Scientist: What surface does this minibinder cover on its target, a bacterial helix-turn-helix transcriptional regulator?

The target is: MQDVSFCPQFHHAVELIGRRWTGVILRSLMGGAVRFSDVSASIPGLSDRLLSERLKELESEGIVQRSVYPDTPVRIEYRLTEKGLALSVAIADIATWAERWGAQAEDDAANRAGVASEAESEDAGVSRQTAALSLRS

The starting binder is: GMTDEDLQKMLMEGKFDPASLPPEERIREGKEYAALMSKSQLKQFIEFVEYDFGAEDVVEELNKVLAAL

Computed backbone of the complex, before any changes:
Amino acid sequence: MQDVSFCPQFHHAVELIGRRWTGVILRSLMGGAVRFSDVSASIPGLSDRLLSERLKELESEGIVQRSVYPDTPVRIEYRLTEKGLALSVAIADIATWAERWGAQAEDDAANRAGVASEAESEDAGVSRQTAALSLRS
Amino acid sequence: GMTDEDLQKMLMEGKFDPASLPPEERIREGKEYAALMSKSQLKQFIEFVEYDFGAEDVVEELNKVLAAL
Repeated sequence: MQDVSFCPQFHHAVELIGRRWTGVILRSLMGGAVRFSDVSASIPGLSDRLLSERLKELESEGIVQRSVYPDTPVRIEYRLTEKGLALSVAIADIATWAERWGAQAEDDAANRAGVASEAESEDAGVSRQTAALSLRS
Repeated sequence: GMTDEDLQKMLMEGKFDPASLPPEERIREGKEYAALMSKSQLKQFIEFVEYDFGAEDVVEELNKVLAAL
């Protein structure tokens, strides 16, 4: 029976996906973004320098495949590998957890302030939910 | 000038990588390449920079060069 108190592979995975922006970059690729500009546009506040660094890191980890096509003009695409798609299941569960417990906290704050909250729509992939009245923080 | 084959090779080989350069330097390098290009080649180069690197500062400056052609 292996000791589960410290697993180097698990530690590496958590450190990788826990780096700033990495999770949302993976979510953008899961949602269908394939070009650098698509990913950049989906993540306000992420610099092109940092996005490039994260994509290079994900490529070196075998999670993202960078493909260069001799189109006119030349076209570069980023796609999840088999390893990246397998990781995406865990990322989707984290996103669901974060949305559920983040939405609950917002509802609880609104209820304490005496403001009725609207029921939230289902997550629509790349679209953000219309979660609450203008009092949302 | 630069042939269409030269442009494609340059872009395929990653000769221009604006994400790895400071802003002033990537603008300067972008303009140096643009000076070797026809109008149609420059349109292709701008599209490549915009979609594959973002680099809005370079795109803005290259569009000024394009407008002067």

Colleague: It covers two strands and their connecting loop, target residues V68 to I76, along with R35 to S37 and a helical face bearing D48, R49, S52 and K56. Nothing here is measured; structures and binding effects alike are a model's predictions.

Scientist: Take F16Y+L69M, at binder loop residues with no steady hold on the target. Is predicted binding impaired?

Colleague: Not at all; it's predicted to be enhanced, so both substitutions carry forward. Neither new residue settles against the target, and binder A55 loses its backbone hydrogen bond to target D48. The contacts don't explain the gain.

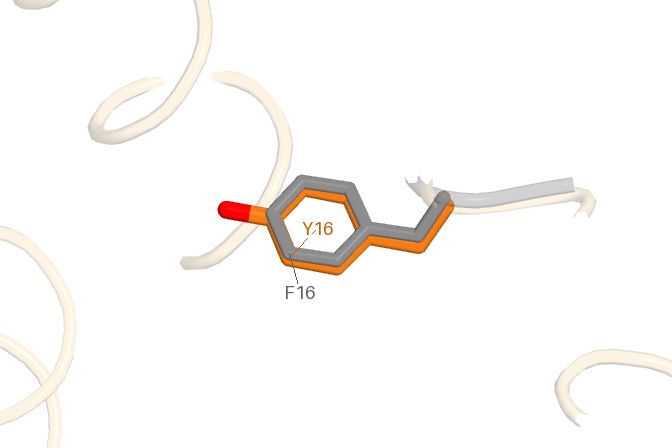
F16Y is shown with the old side chain gray and the new one orange; target residues, otherwise blue, are too distant to appear. These views use one predicted model apiece and draw its polar contacts as dashes; some don't hold up in repeat predictions, and the text doesn't count them.

Scientist: In binder helix 1, Q8 rests on target P70 and hydrogen-bonds to its backbone, while Q44 in helix 3 meets target T72. Real talk, is Q8Y+Q44W bad news?

Colleague: Yes, predicted binding suffers badly against the best design so far. The mutant has no reliable placement. Bulky rings may crowd the target loop, though either substitution could be responsible.

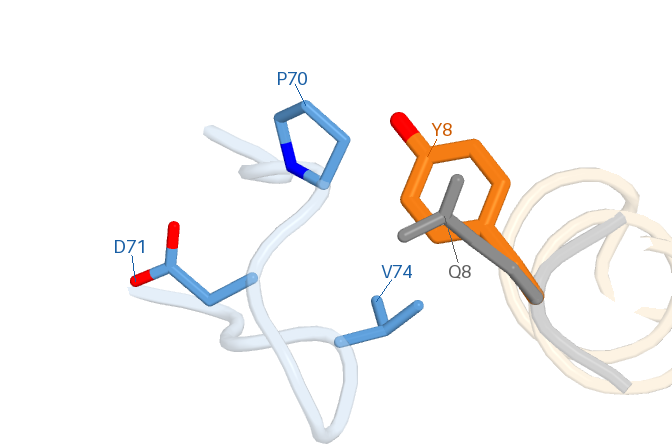
Q8Y is overlaid on the earlier pose beside target P70, D71 and V74.

Scientist: Binder E47 in helix 3 lies against target P73, and binder loop residue A55 grazes target D48. Is modelled binding lost with E47Q+A55D?

Colleague: Yes, it's predicted to decline sharply, and the pose becomes uncertain. The new aspartate might repel target D48, but its effect isn't isolated.

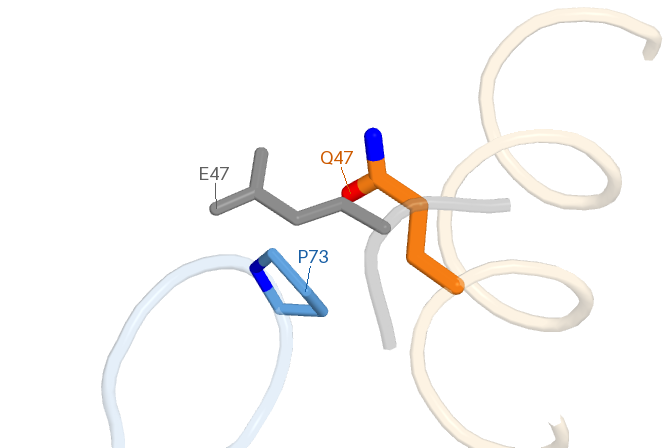
E47Q is shown beside target P73.

Scientist: R26, in binder helix 2, forms a salt bridge with target D48. Is R26K something I'd regret ordering?

Colleague: No, it improves predicted binding and is kept. Lysine only brushes D48. Elsewhere, binder A19 settles on target F36, and binder Y51 gains packing and a backbone hydrogen bond with target R35. Y51 loses its backbone-to-backbone bond with target S37, and binder D52 its salt bridge with R35. The smaller charged group may let the binder seat differently.

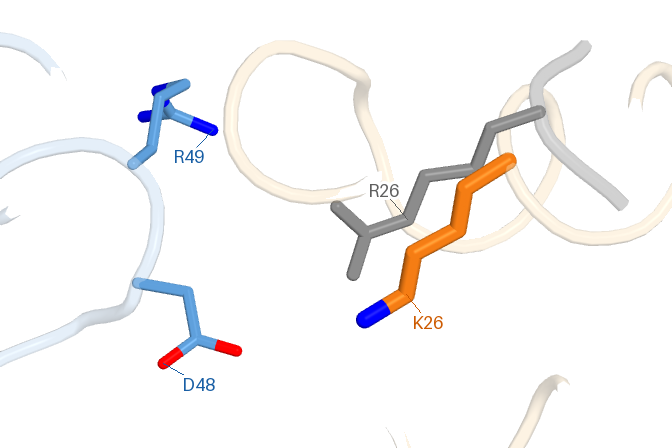
R26K is shown near target D48 and R49.

Scientist: So A19, in a binder loop, now touches target F36. Is predicted binding impaired by A19N?

Colleague: No, it's predicted to be roughly preserved, and alanine stays. Asparagine leaves F36 for target D48, R49 and S52, while binder Y51 and D52 largely return to their earlier contacts. The gains and losses may cancel.

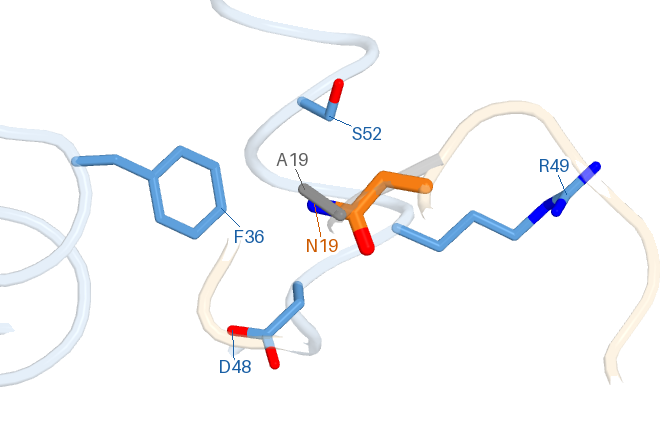
A19N is shown with target F36, D48, R49 and S52.

Scientist: Binder Q8 bonds to the backbone of target P70, and E50 in helix 3 skims target S37. Is Q8E+E50L bad news?

Colleague: Yes, computed binding suffers greatly, with no dependable pose. Glutamine can donate a hydrogen bond to a backbone carbonyl and charged glutamate cannot. That may matter here, although E50L could contribute.

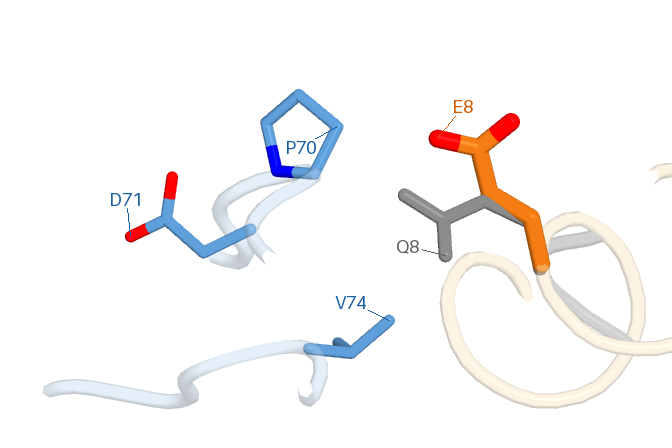
Q8E is overlaid on the earlier pose near target P70, D71 and V74.

Scientist: Binder Q44 touches target T72. D52, also in helix 3, pairs backbones with target S37, lies against R75 and I76, and bonds to I76's backbone. Is predicted binding lost with Q44H+D52Y?

Colleague: Yes, it falls steeply in the model, and no clear arrangement emerges. Tyrosine may be too large for a site where a short polar group reaches the backbone, though histidine may share the blame.

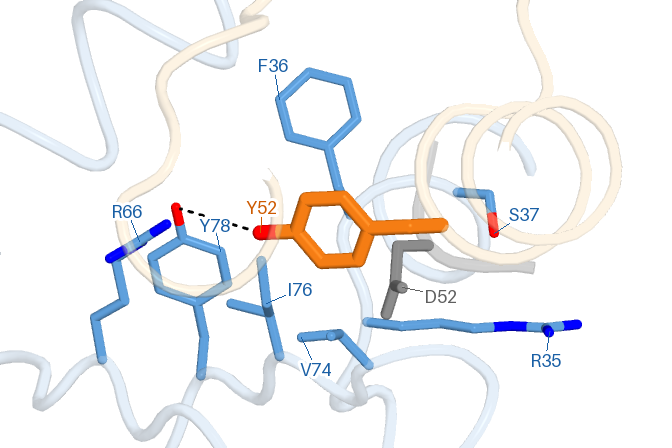
D52Y is shown among target residues including R35, F36, S37, V74 and I76.

Scientist: In binder helix 3, Y51 leans on target R35 and R75, its backbone bonding to R35 and S37. Binder F53 sits against target F36 and I76. Would I regret ordering Y51W+F53R?

Colleague: Probably; predicted binding gets much worse, and the binder can't be placed with confidence. Arginine would bring charge onto a hydrophobic patch, a plausible cost that can't be separated from tryptophan's bulk.

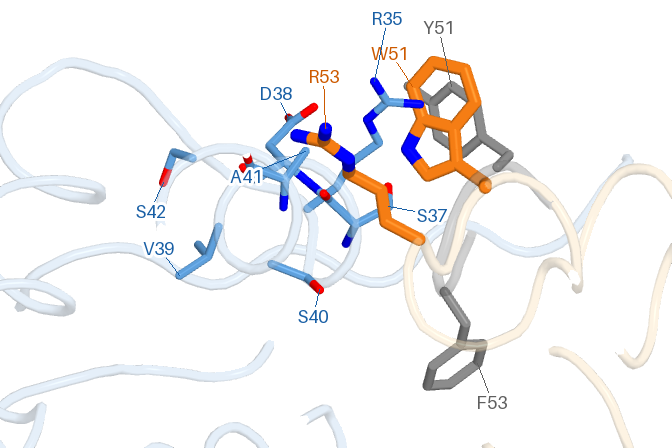
Y51W+F53R is overlaid on the earlier pose beside target R35 and S37 through S42.

Scientist: Back to binder A19, resting on target F36. Does A19I impair modelled binding?

Colleague: Yes, it's predicted to be severely impaired. Isoleucine keeps F36, reaches target D48, R49 and S52, and makes a backbone hydrogen bond to R49. Binder Y51 and D52 shift much as with A19N, while binder M12 loses target Y69. Since asparagine is tolerated, isoleucine's branching near the backbone may strain the loop, but the contacts alone don't explain the drop.

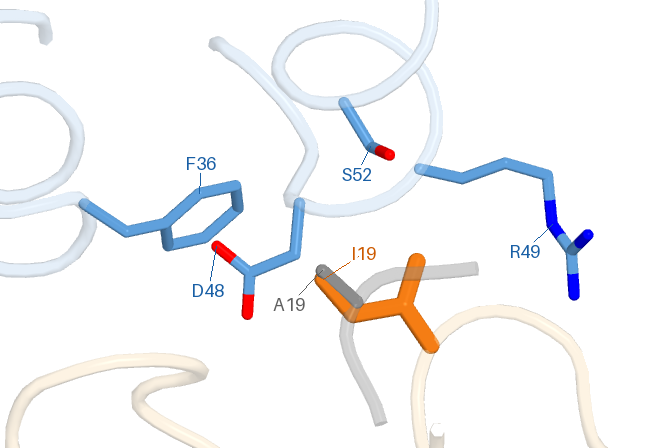
A19I is shown with target F36, D48, R49 and S52.

Scientist: M12, in binder helix 1, nestles among target V68, Y69, P70 and V74. Real talk, is M12K bad news?

Colleague: Yes, predicted binding suffers heavily, leaving no trustworthy pose. Here a single substitution is responsible. Lysine is long and flexible like methionine, but its charge probably suits this largely nonpolar patch poorly.

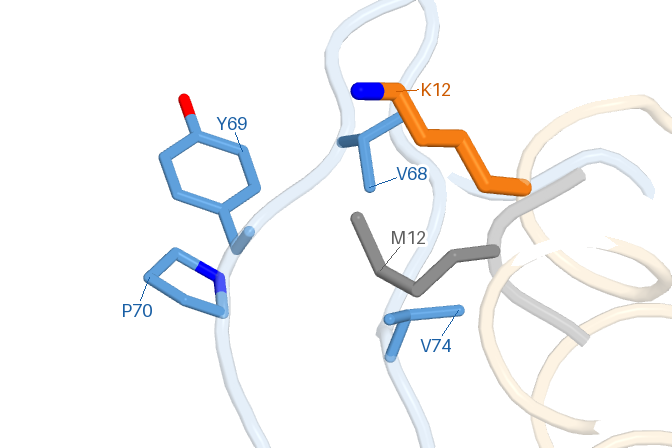
M12K is shown against target V68, Y69, P70 and V74.

Scientist: Binder Q44 still meets target T72, and binder D52 engages target S37, R75 and I76. Is computed binding lost with Q44I+D52Y?

Colleague: Yes, it's predicted to decline drastically, with the placement unresolved. D52Y now fares badly with two different partners, which strengthens the suspicion of crowding. Both mutants also remove Q44, however, so neither isolates the cause.

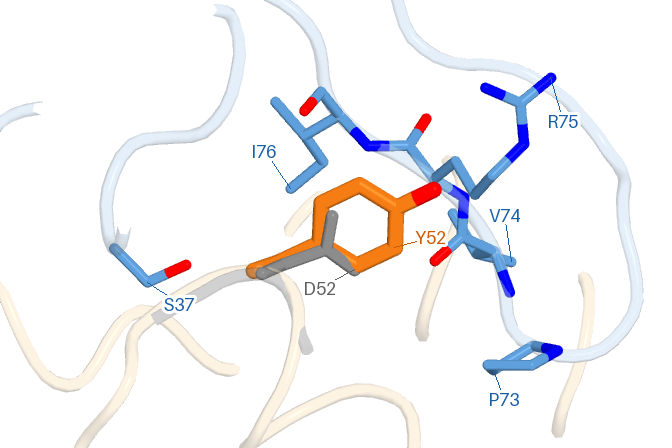
D52Y is overlaid on the earlier pose with target S37 and P73 through I76.

Scientist: Consider binder Y51, contacting target R35, S37 and R75, together with D52, contacting target S37, R75 and I76. Is Y51E+D52N something I'd regret ordering?

Colleague: No, it improves predicted binding and becomes the best design so far. E51 retains only the backbone hydrogen bond to S37. N52 keeps the S37 and I76 contacts, loses R75, and adds hydrogen bonds to target R35 and the backbone of V74. Asparagine is about aspartate's size but both donates and accepts hydrogen bonds, which may suit exposed backbone. Still, the credit belongs to the pair.

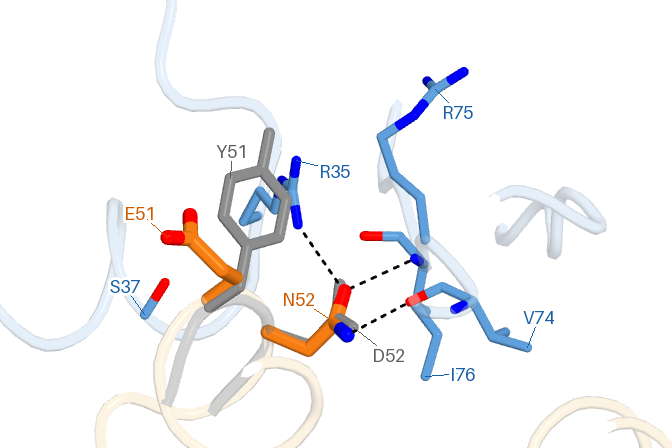
Y51E+D52N is shown with target R35, S37, V74, R75 and I76.

Scientist: Binder N52 holds that network, and F48 in helix 3 covers target V74 and I76. Is predicted binding impaired by F48I+N52I?

Colleague: Yes, greatly impaired in the model, which finds no convincing pose. Isoleucine's side chain cannot make asparagine's hydrogen bonds and offers less surface than phenylalanine. Either loss could matter.

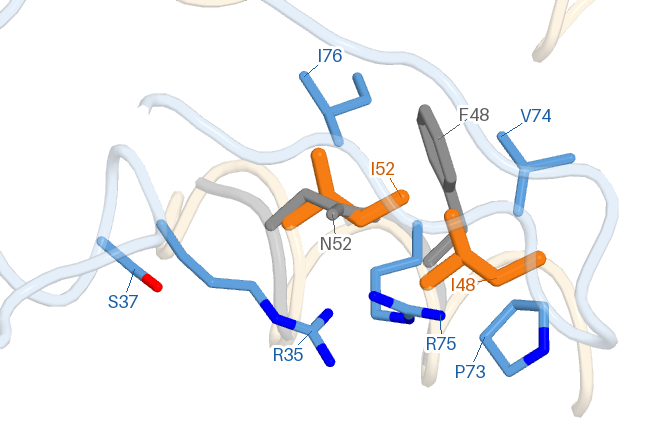
F48I+N52I is overlaid on the earlier pose beside target R35, S37 and P73 through I76.

Scientist: What about changing only binder F48, over target V74 and I76? Is F48Y bad news?

Colleague: No, it's neutral news: predicted binding is about the same, and phenylalanine stays. Tyrosine covers the same residues, suggesting that the ring does the work and the hydroxyl adds little.

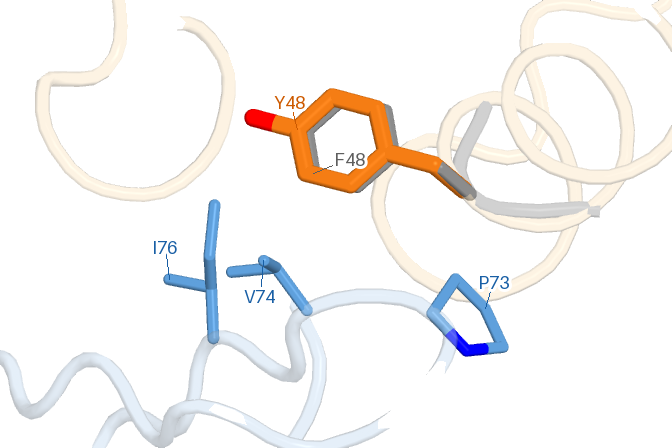
F48Y is shown beside target P73, V74 and I76.

Scientist: L11 in binder helix 1 touches target V74, and binder F53 spans target F36 and I76. Is modelled binding lost with L11M+F53M?

Colleague: Yes, a large decline is predicted. M11 keeps V74, but M53 only grazes target F36 and D48. Binder A19 loses F36 and N52 loses its backbone pairing with target S37, although binder E51 gains bonds to S37 and binder D17 a salt bridge with target K56. Losing the ring seems the likelier cause, but it isn't tested alone.

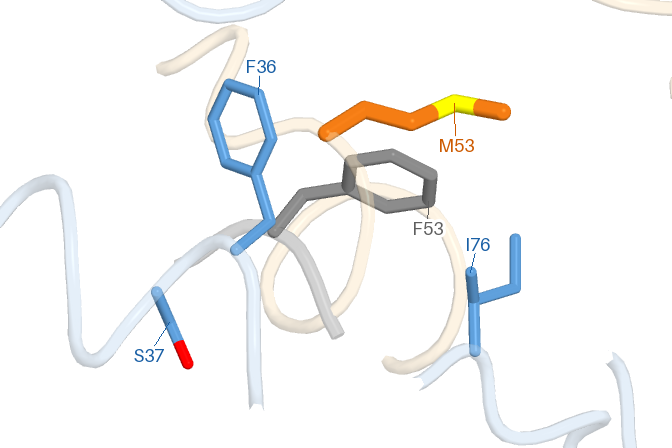
F53M is shown with target F36, S37 and I76.

Scientist: Binder F48 and F53 share target I76, and touch V74 and F36 respectively. Would I regret ordering F48L+F53T?

Colleague: Probably; expected binding gets far worse, and the docking is uncertain. These smaller side chains may leave the hydrophobic surface poorly covered, though their separate effects are unknown.

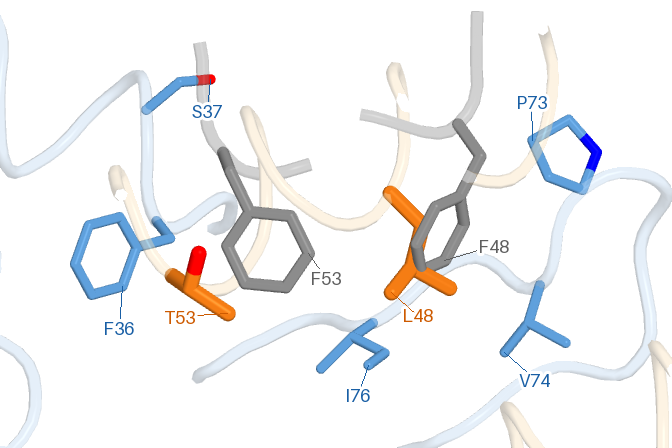
F48L+F53T is shown with target F36, S37, P73, V74 and I76.

Scientist: Binder Q8 now bonds to the backbones of target P70 and D71, while L21, in a binder loop, brushes target R49. Is predicted binding impaired by Q8E+L21F?

Colleague: Yes, it's predicted to be strongly impaired, without a reliable pose. Both Q8E mutants fit the idea that the target loop favors a hydrogen-bond donor, but each carries another substitution.

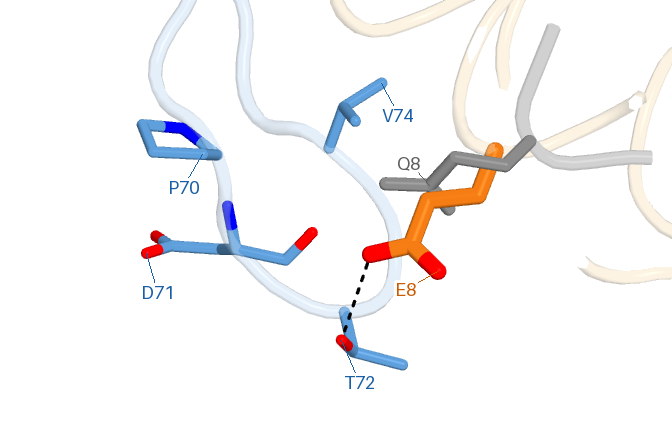
Q8E is shown near target P70, D71, T72 and V74.

Scientist: Which design comes out best overall?

Colleague: The one carrying F16Y+R26K+Y51E+D52N+L69M. It is predicted to bind far better than the starting design, with a confidently modelled interface.

Its sequence is: GMTDEDLQKMLMEGKYDPASLPPEEKIREGKEYAALMSKSQLKQFIEFVEENFGAEDVVEELNKVLAAM

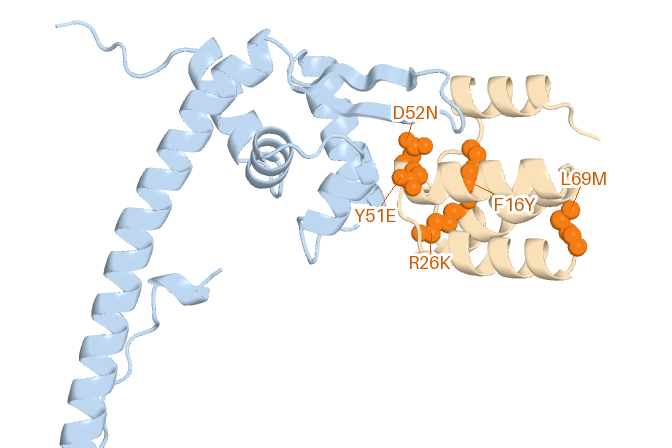
The final complex is shown with the target pale blue, the binder pale orange and the substituted side chains as orange spheres.

Scientist: So what does this target want from a binder?

Colleague: The predictions favor hydrophobic cover for its strands and loop: binder M12 among target V68, Y69, P70 and V74, with L11 beside it, and aromatic rings at binder positions 48 and 53 over target V74, I76 and F36. Phenylalanine and tyrosine serve about equally at 48.

They also favor neutral amides that reach target backbone, binder Q8 at P70 and D71, and binder N52 at V74 and I76, though that evidence comes from paired substitutions. Binder Q44 and E47 rest on the target loop, and the backbone at 51 and 52 holds target S37. Lysine is preferred to arginine at binder position 26, and alanine or asparagine suits 19.

The clearest things to avoid in the binder are lysine at 12 and isoleucine at 19. More tentatively, the predictions disfavor glutamate at 8, bulky replacements at 8, 44 or 52, and removing the rings at 48 and 53.